Nanobody variants against a Pseudomonas HEAT repeat-containing protein

The site on this Pseudomonas HEAT repeat-containing protein posed a problem of mixed chemistry. Its largely helical surface combined several aspartates with an arginine, a histidine and exposed nonpolar side chains, so a binder had to cover hydrophobic groups without stranding charged ones. All structures and binding effects described here were computed, not measured.

Target sequence: MMNYQAPQPYNKRALEKAFASRDVKSICEALVSVALNDPDWRWAQSKCLEFLRNESPDVRGLAATCLGHIARIHRQLDKEKVLIALREHLDDNIISGQIADALDDIDMFLR

Starting nanobody: QLQLQESGPGLVKPSETLSLTCTVSGGYGSISVRSWGWIRQPPGKGLEWIGHIDSSRSTNYNPSLENRVTISVDTSKNQFSLKLSSVTAADTAVYYCARVGPGLLGGLDFSYRGQGTLVTVSS

In silico complex, binder last:
Amino acid sequence: MMNYQAPQPYNKRALEKAFASRDVKSICEALVSVALNDPDWRWAQSKCLEFLRNESPDVRGLAATCLGHIARIHRQLDKEKVLIALREHLDDNIISGQIADALDDIDMFLR
Amino acid sequence: QLQLQESGPGLVKPSETLSLTCTVSGGYGSISVRSWGWIRQPPGKGLEWIGHIDSSRSTNYNPSLENRVTISVDTSKNQFSLKLSSVTAADTAVYYCARVGPGLLGGLDFSYRGQGTLVTVSS
């Protein structure tokens, strides 16, 4: 069975602390949480774009995936800005699947 | 645009093998670098995860089904498939193929899926 759990209560201060850390696991958990739960898609997009440049491929890949989540959930993001950022990573073979997923989501859920 | 389409027989006899194929078209990149899976919804019940296959071809199956489930990918045909052996009436459900990604709390996201196909197991 899919292991879906109710979202944690929103705590922007805790998320900001996670984003300021150097802990890959904390950053990744925060990215998924903000992309799926934060009503402020501009803030969520800003964080994903920031971490798309992170030195960890786990962080970069998840940031790409989370941009797709924002497109699917909010049906809104700065499409041209996000496409430019994602296309800068087309040569990143480690995260090529996550980039493809994000591009597909943007194509499917945004005009 | 990315499209997922289930195909296969809608009626399967008890004890036989349910066999479904998902054709992937219109997306960016190769299906081989992505993760794919199957979910189902029995009549009147919630969604149930069946399993998924990742880009390394590693599979992960629902423990309640794992000895009966095989998921595979055919990259040359842009397809992935489900085989569920030894079916009973309890396996009657709408079956969906889906793209798999990370979800909350270490779970999986199956939000993008095909239209679904009803498979009835009946004598």

Residues were numbered sequentially along each chain, not by an antibody scheme. In the starting binder's CDR1, Tyr28 lay against target Ala100, Leu103, Asp104 and Asp107, and Arg34 formed salt bridges with target Asp101 and Asp104. In CDR3, Arg99 paired with target Asp105 and Asp109 with target Arg72, while Pro102, Leu104 and Tyr112 of the same loop covered mostly nonpolar patches. Framework Gln1 and Leu2 met target Met108. Each step mutated the incumbent, the best design up to that point, and was compared with it.

1. The model suggested that R34T, L104V and F110S left affinity far lower than before. No reliable pose emerged. In the incumbent, Arg34 had bridged two target aspartates, Leu104 had covered target Val32 and Leu36, and Phe110 had lacked a steady partner. Losing a positive charge and shortening a hydrophobic side chain were plausible costs, but the three mutations could not be separated.

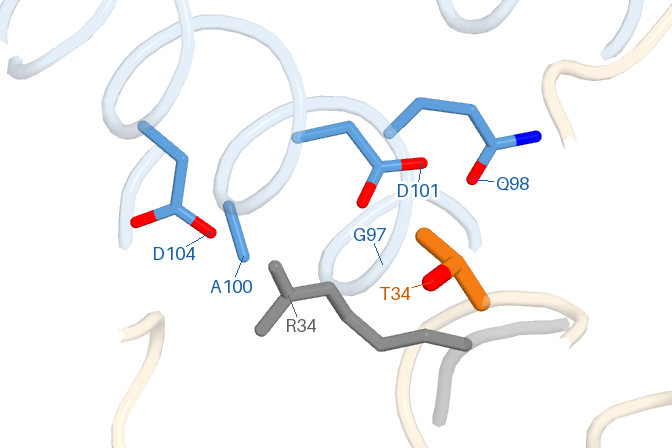
R34T overlaid on the earlier pose near target Asp101 and Asp104, with the old side chain gray, the new one orange and target residues blue. Here and below, any dashes link polar atoms that lie close in one sampled model; the text counts only contacts that most of the models share.

2. V33I with D109L was predicted to strengthen the interaction, and both were carried forward. Binder Ile33 reached target Ser96 as well as Gly97. Binder position 109 exchanged its salt bridge to target Arg72 for packing against target Asn3 and His69. Some contacts elsewhere lapsed, including the backbone hydrogen bond from binder Pro102 to target His69. Leucine is cheaper to remove from water than aspartate, which may have offset these losses.

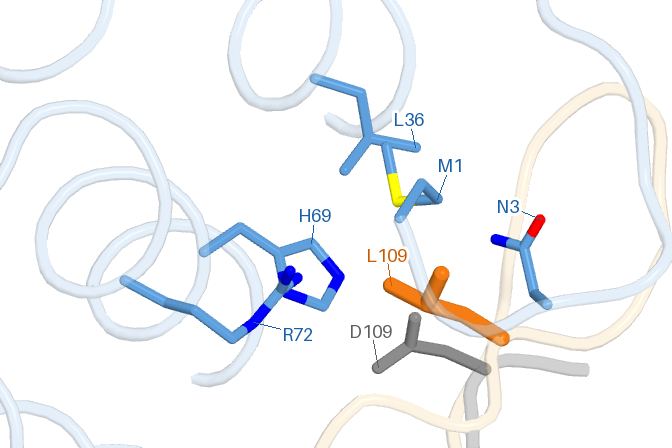
D109L with target Asn3, His69 and Arg72.

3. G27Y, R34Y and G107P greatly weakened predicted binding. The variant could not be placed with confidence. Tyrosine could not reproduce the salt bridges of binder Arg34, although replacing two flexible glycines, neither closely engaged with the target, might also have distorted the loops.

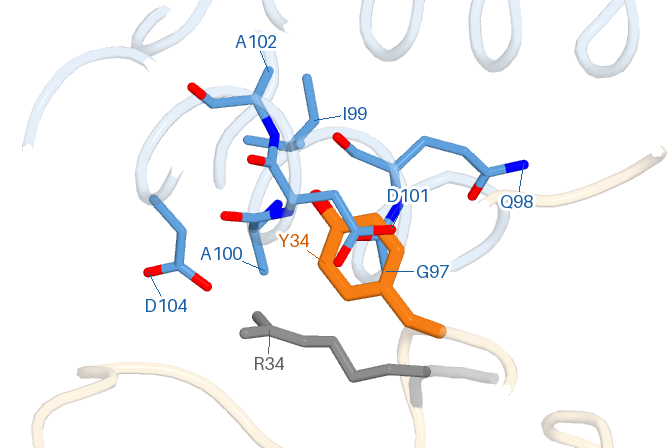
R34Y overlaid on the earlier pose near target Ala100, Asp101 and Asp104.

4. Carrying L104I and L109D, the binder was expected to attach less firmly. Its Leu104 had covered target Val32, Ser33 and Leu36, whereas isoleucine, which branches nearer the backbone, retained only Val32. Binder Asp109 merely grazed target His69, where leucine had packed. Reduced coverage at either position could have explained the decline.

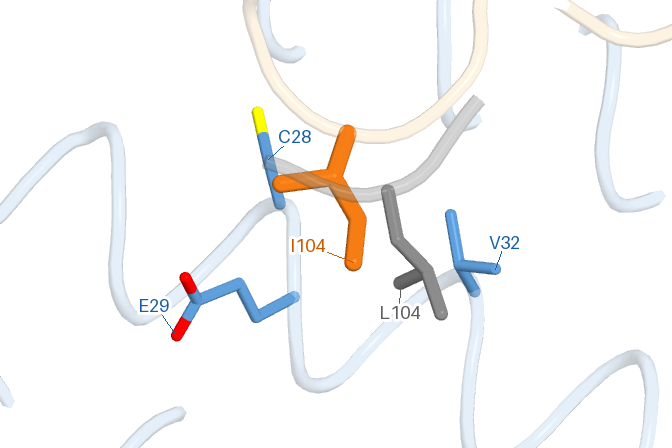
L104I with target Cys28, Glu29 and Val32, the old binder overlaid on the new pose.

5. With P102R, L109D and S111D, the binder ranked far below the incumbent in the predictions. The pose shifted. Binder Pro102 had fitted against target Leu62 and Thr65, but arginine made only glancing contacts. Binder Asp109 found no steady partner, and Asp111 only brushed target Arg72. Binder Gln1 and Leu104 also lost contacts, suggesting disruption well beyond the mutated positions.

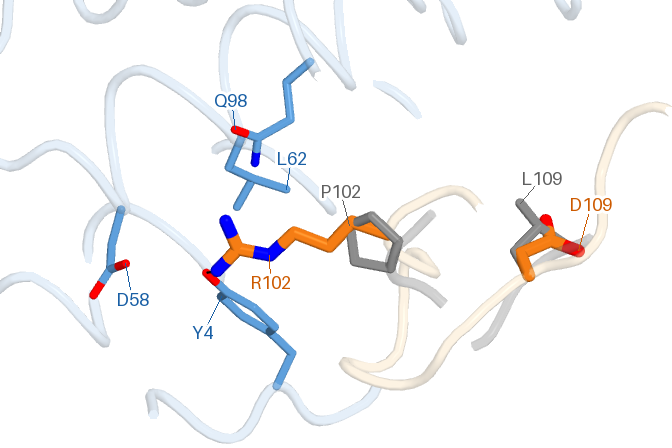
P102R and L109D with target Tyr4, Asp58, Leu62 and Gln98, the old binder overlaid on the new pose.

6. The model indicated that G27N and L108K left affinity much lower. Binder Gly27 had only skimmed target Asp104, and binder Leu108 target Asn3 and Tyr4. With no dependable pose for the variant, these faint contacts did not explain the loss. Altered loop shape or a poorly placed charge remained possibilities.

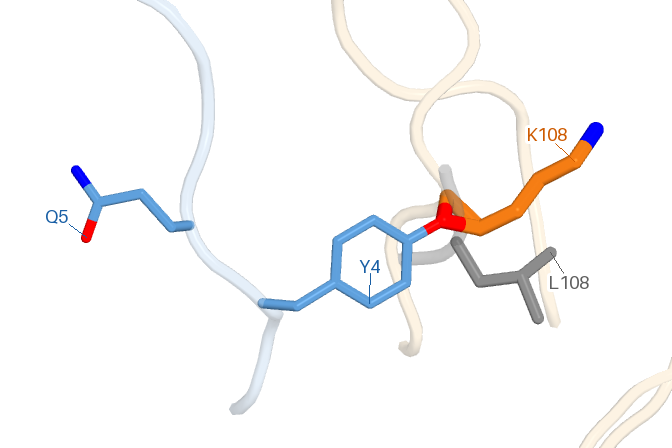
L108K with target Tyr4 and Gln5.

7. The computed effect of R57G, L109D and S111D was a greatly weakened interaction. The pose was again uncertain. Binder Arg57 had made no steady contact, while Leu109 had rested on target Asn3 and His69, and binder Ser111 on target Arg72. All three mutations made the binder more negative, which may have suited an aspartate-rich site poorly.

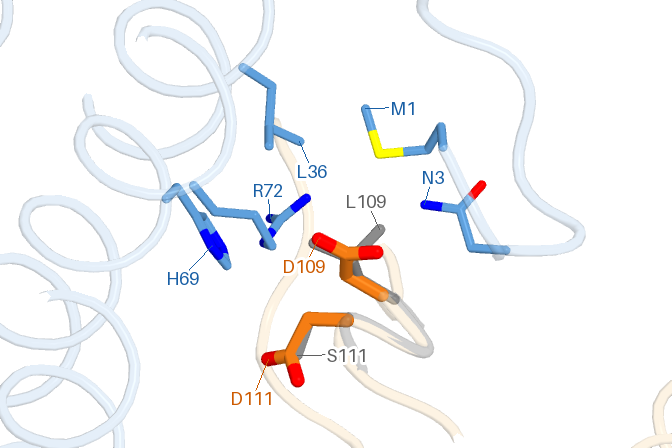
L109D and S111D overlaid on the earlier pose near target Asn3, His69 and Arg72.

8. I33Y and S111G weakened modelled binding. Despite its size, binder Tyr33 touched target Ser96 and Gly97 more lightly than isoleucine had, and binder Gly111 lost most of the contact with target Arg72. Binder Arg34 gained packing, but Arg99 lost a hydrogen bond to the backbone of target Asp101. A looser fit at either mutated position may have contributed.

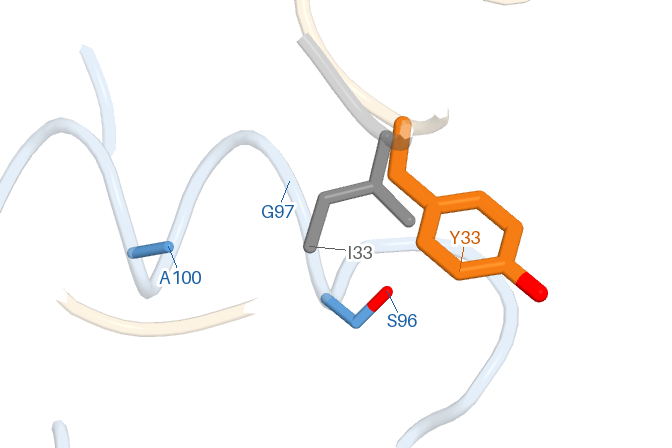
I33Y with target Ser96, Gly97 and Ala100.

9. Carrying S58T, G101T and S111D, the binder was predicted to attach more firmly, and it became the incumbent. Its Asp111 added a salt bridge to target Arg72. Binder Thr101 lightly met target Thr65, His69 and Asp101, binder Thr58 made no steady contact, and the backbone of binder Pro102 regained its hydrogen bond to target His69. The new charge pair plausibly helped, though it was not tested alone. Unlike in steps 5 and 7, binder Asp111 here had leucine at position 109 instead of a second aspartate.

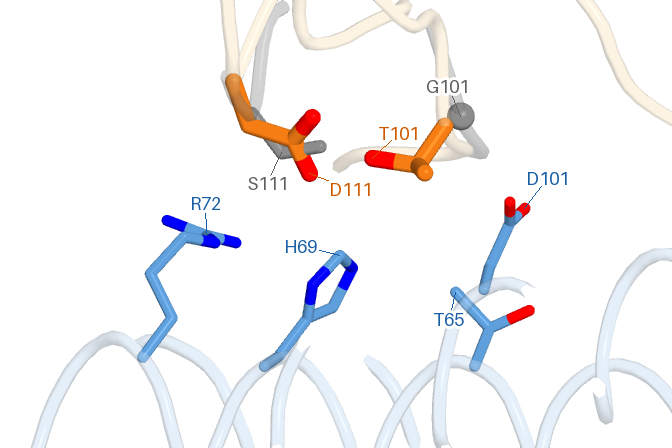
S111D and G101T with target Thr65, His69, Arg72 and Asp101.

10. With I33V, the binder ranked above the incumbent in predicted binding and replaced it. The restored valine kept contact with target Gly97 and released Ser96. Binder Tyr28 regained target Asp107, while binder Pro102 lost target Thr65. The smaller side chain may have let CDR1 settle better. This single mutation also pointed to D109L as the source of the gain in step 2, although the background had since changed.

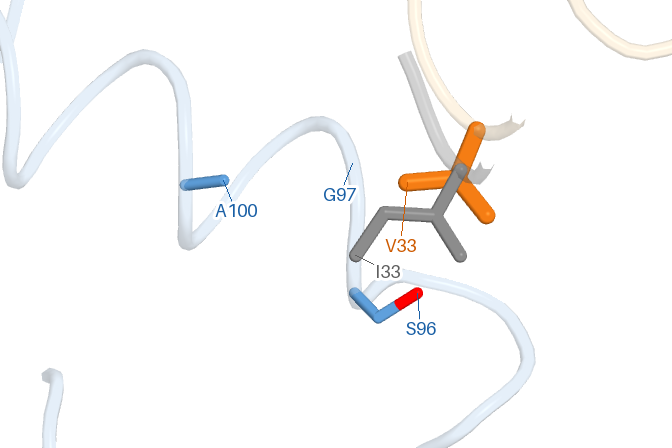
I33V with target Ser96, Gly97 and Ala100.

11. The model suggested that Y28W and L109H left affinity far lower. Binder Trp28 kept most of tyrosine's contacts but lost target Asp107. Binder Leu109, by then resting on target Leu36, gave way to a histidine hydrogen-bonded to target Arg72. Binder Arg99 and Tyr112 gained polar interactions, while binder Leu2 and Asp111 lost packing. The added polar bonds apparently did not repay the lost packing, though neither mutation could be singled out.

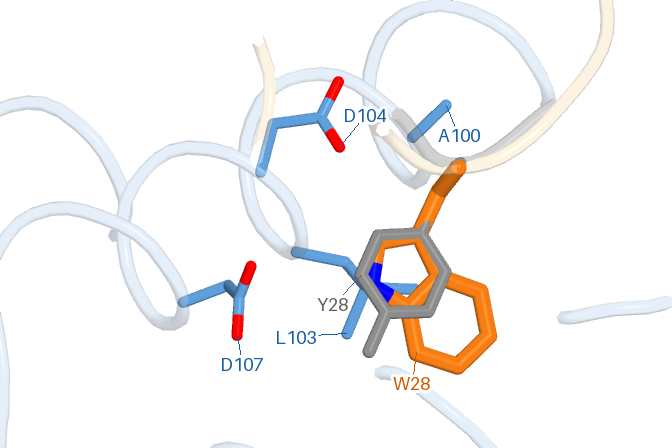
Y28W with target Ala100, Leu103, Asp104 and Asp107.

12. G107S with L108Y left the predicted interaction essentially alone, and neither was kept. Binder Tyr108 packed against target Met2, which leucine had only grazed, and binder Ser107 made a faint contact with target Asn3. Extra contact with this loop at the target's N terminus seemed to count for little.

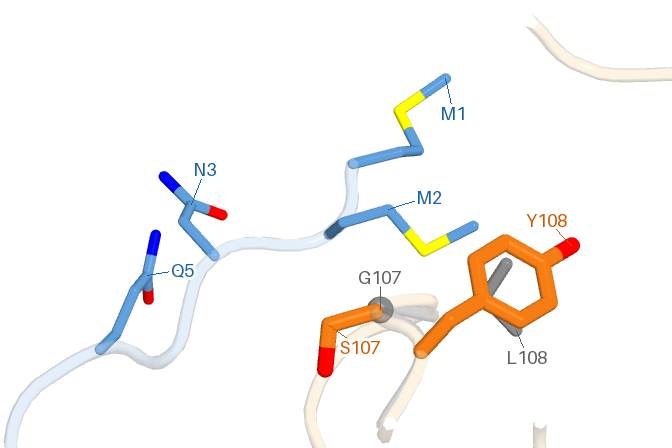
L108Y and G107S with target Met1, Met2, Asn3 and Gln5.

13. P102I, L108I and Y112G sharply weakened computed binding. Binder Ile102 preserved proline's contact with target Leu62 and its backbone hydrogen bond to target His69, and binder Ile108 gave up only marginal contacts. Binder Gly112, however, no longer covered target Met108, and binder Tyr28 and Leu104 each lost a partner. Removal of the aromatic ring was the most visible cost, but loss of proline's rigidity could also have mattered.

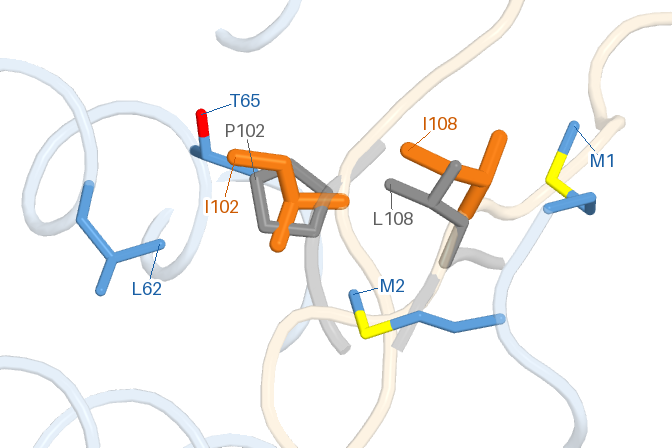
P102I and L108I with target Met1, Met2, Leu62 and Thr65.

14. Carrying T101S and Y112R, the binder was expected to hold the target less firmly. Its Thr101 had packed against target Thr65, which serine, one methyl group smaller, scarcely reached. Binder Arg112 contacted target Met108 and Phe109, but binder Leu2 lost its hold on that methionine. Either the missing methyl or a charge beside nonpolar residues may have been unfavorable.

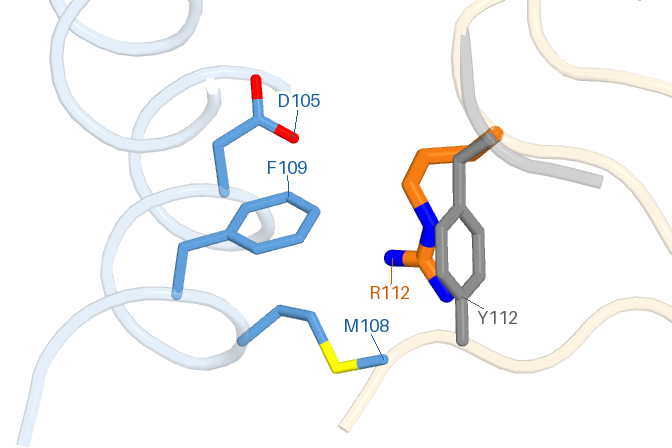
Y112R with target Asp105, Met108 and Phe109.

15. With R57G, the binder ranked alongside the incumbent in the predictions, and the mutation was not kept. Neither residue made steady contact with the target, although binder Tyr28 lost target Asp107. This tolerance suggested that the loss in step 7 owed more to the two introduced aspartates.

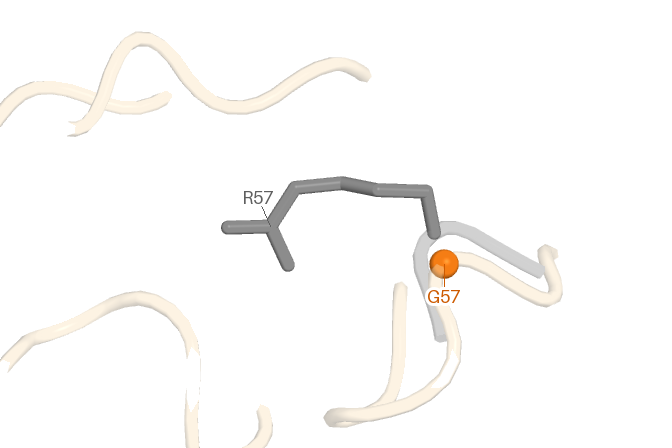
R57G, with no target residue close enough to be drawn.

16. The model indicated that V33Y, H52A and D111S left affinity about where it was, so the incumbent stood. Binder Tyr33 only skimmed target Ser96 and Gly97, and binder position 52 still lacked a steady partner. Binder Ser111 lay against target Arg72 without the salt bridge. New contacts from binder Ile39 and the Phe110 backbone to target Met2 may have compensated. In this combination, at least, the bridge appeared dispensable.

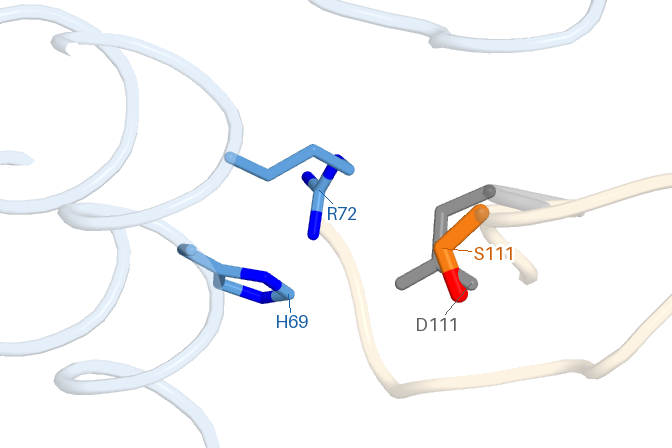
D111S with target His69 and Arg72.

The best design overall was that of step 10. It differed from the start by S58T, G101T, D109L and S111D, ranked far above it in predicted binding, and had a confidently modelled interface.

Final nanobody: QLQLQESGPGLVKPSETLSLTCTVSGGYGSISVRSWGWIRQPPGKGLEWIGHIDSSRTTNYNPSLENRVTISVDTSKNQFSLKLSSVTAADTAVYYCARVTPGLLGGLLFDYRGQGTLVTVSS

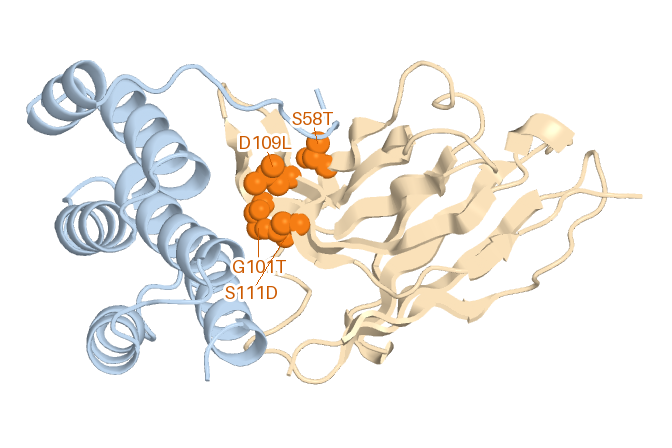
The final complex, with the target pale blue, the binder pale orange and the side chains that differ from the start as orange spheres.

Taken together, the predictions favored a binder that met the target's acidic helix with positive charge and surrounded those pairs with close packing. Binder Arg34 paired with target Asp101 and Asp104, and binder Arg99 with target Asp105. Binder Tyr28 lay along that helix, while binder Gln1, Leu2 and Tyr112 covered target Met108. Of these binder residues, Gln1, Leu2 and Arg99 were never varied, and the others changed only in combinations.

Elsewhere in CDR3, the favored arrangement placed leucines at 104 and 109 against target Leu36, threonine at 101 against target Thr65, and proline at 102 against target Leu62. Aspartate at binder position 111 suited target Arg72 when position 109 was leucine, although serine was tolerated in one combination. At binder position 33, facing target Gly97, valine was preferred to isoleucine.

The predictions disfavored combinations that removed the binder's Arg34, Leu104 or Tyr112, replaced its Gly27 or Pro102, enlarged its Tyr28, or put aspartate or histidine in place of its Leu109. Additional hydrogen bonds and salt bridges were no assurance of better predicted binding when they came at the expense of packing.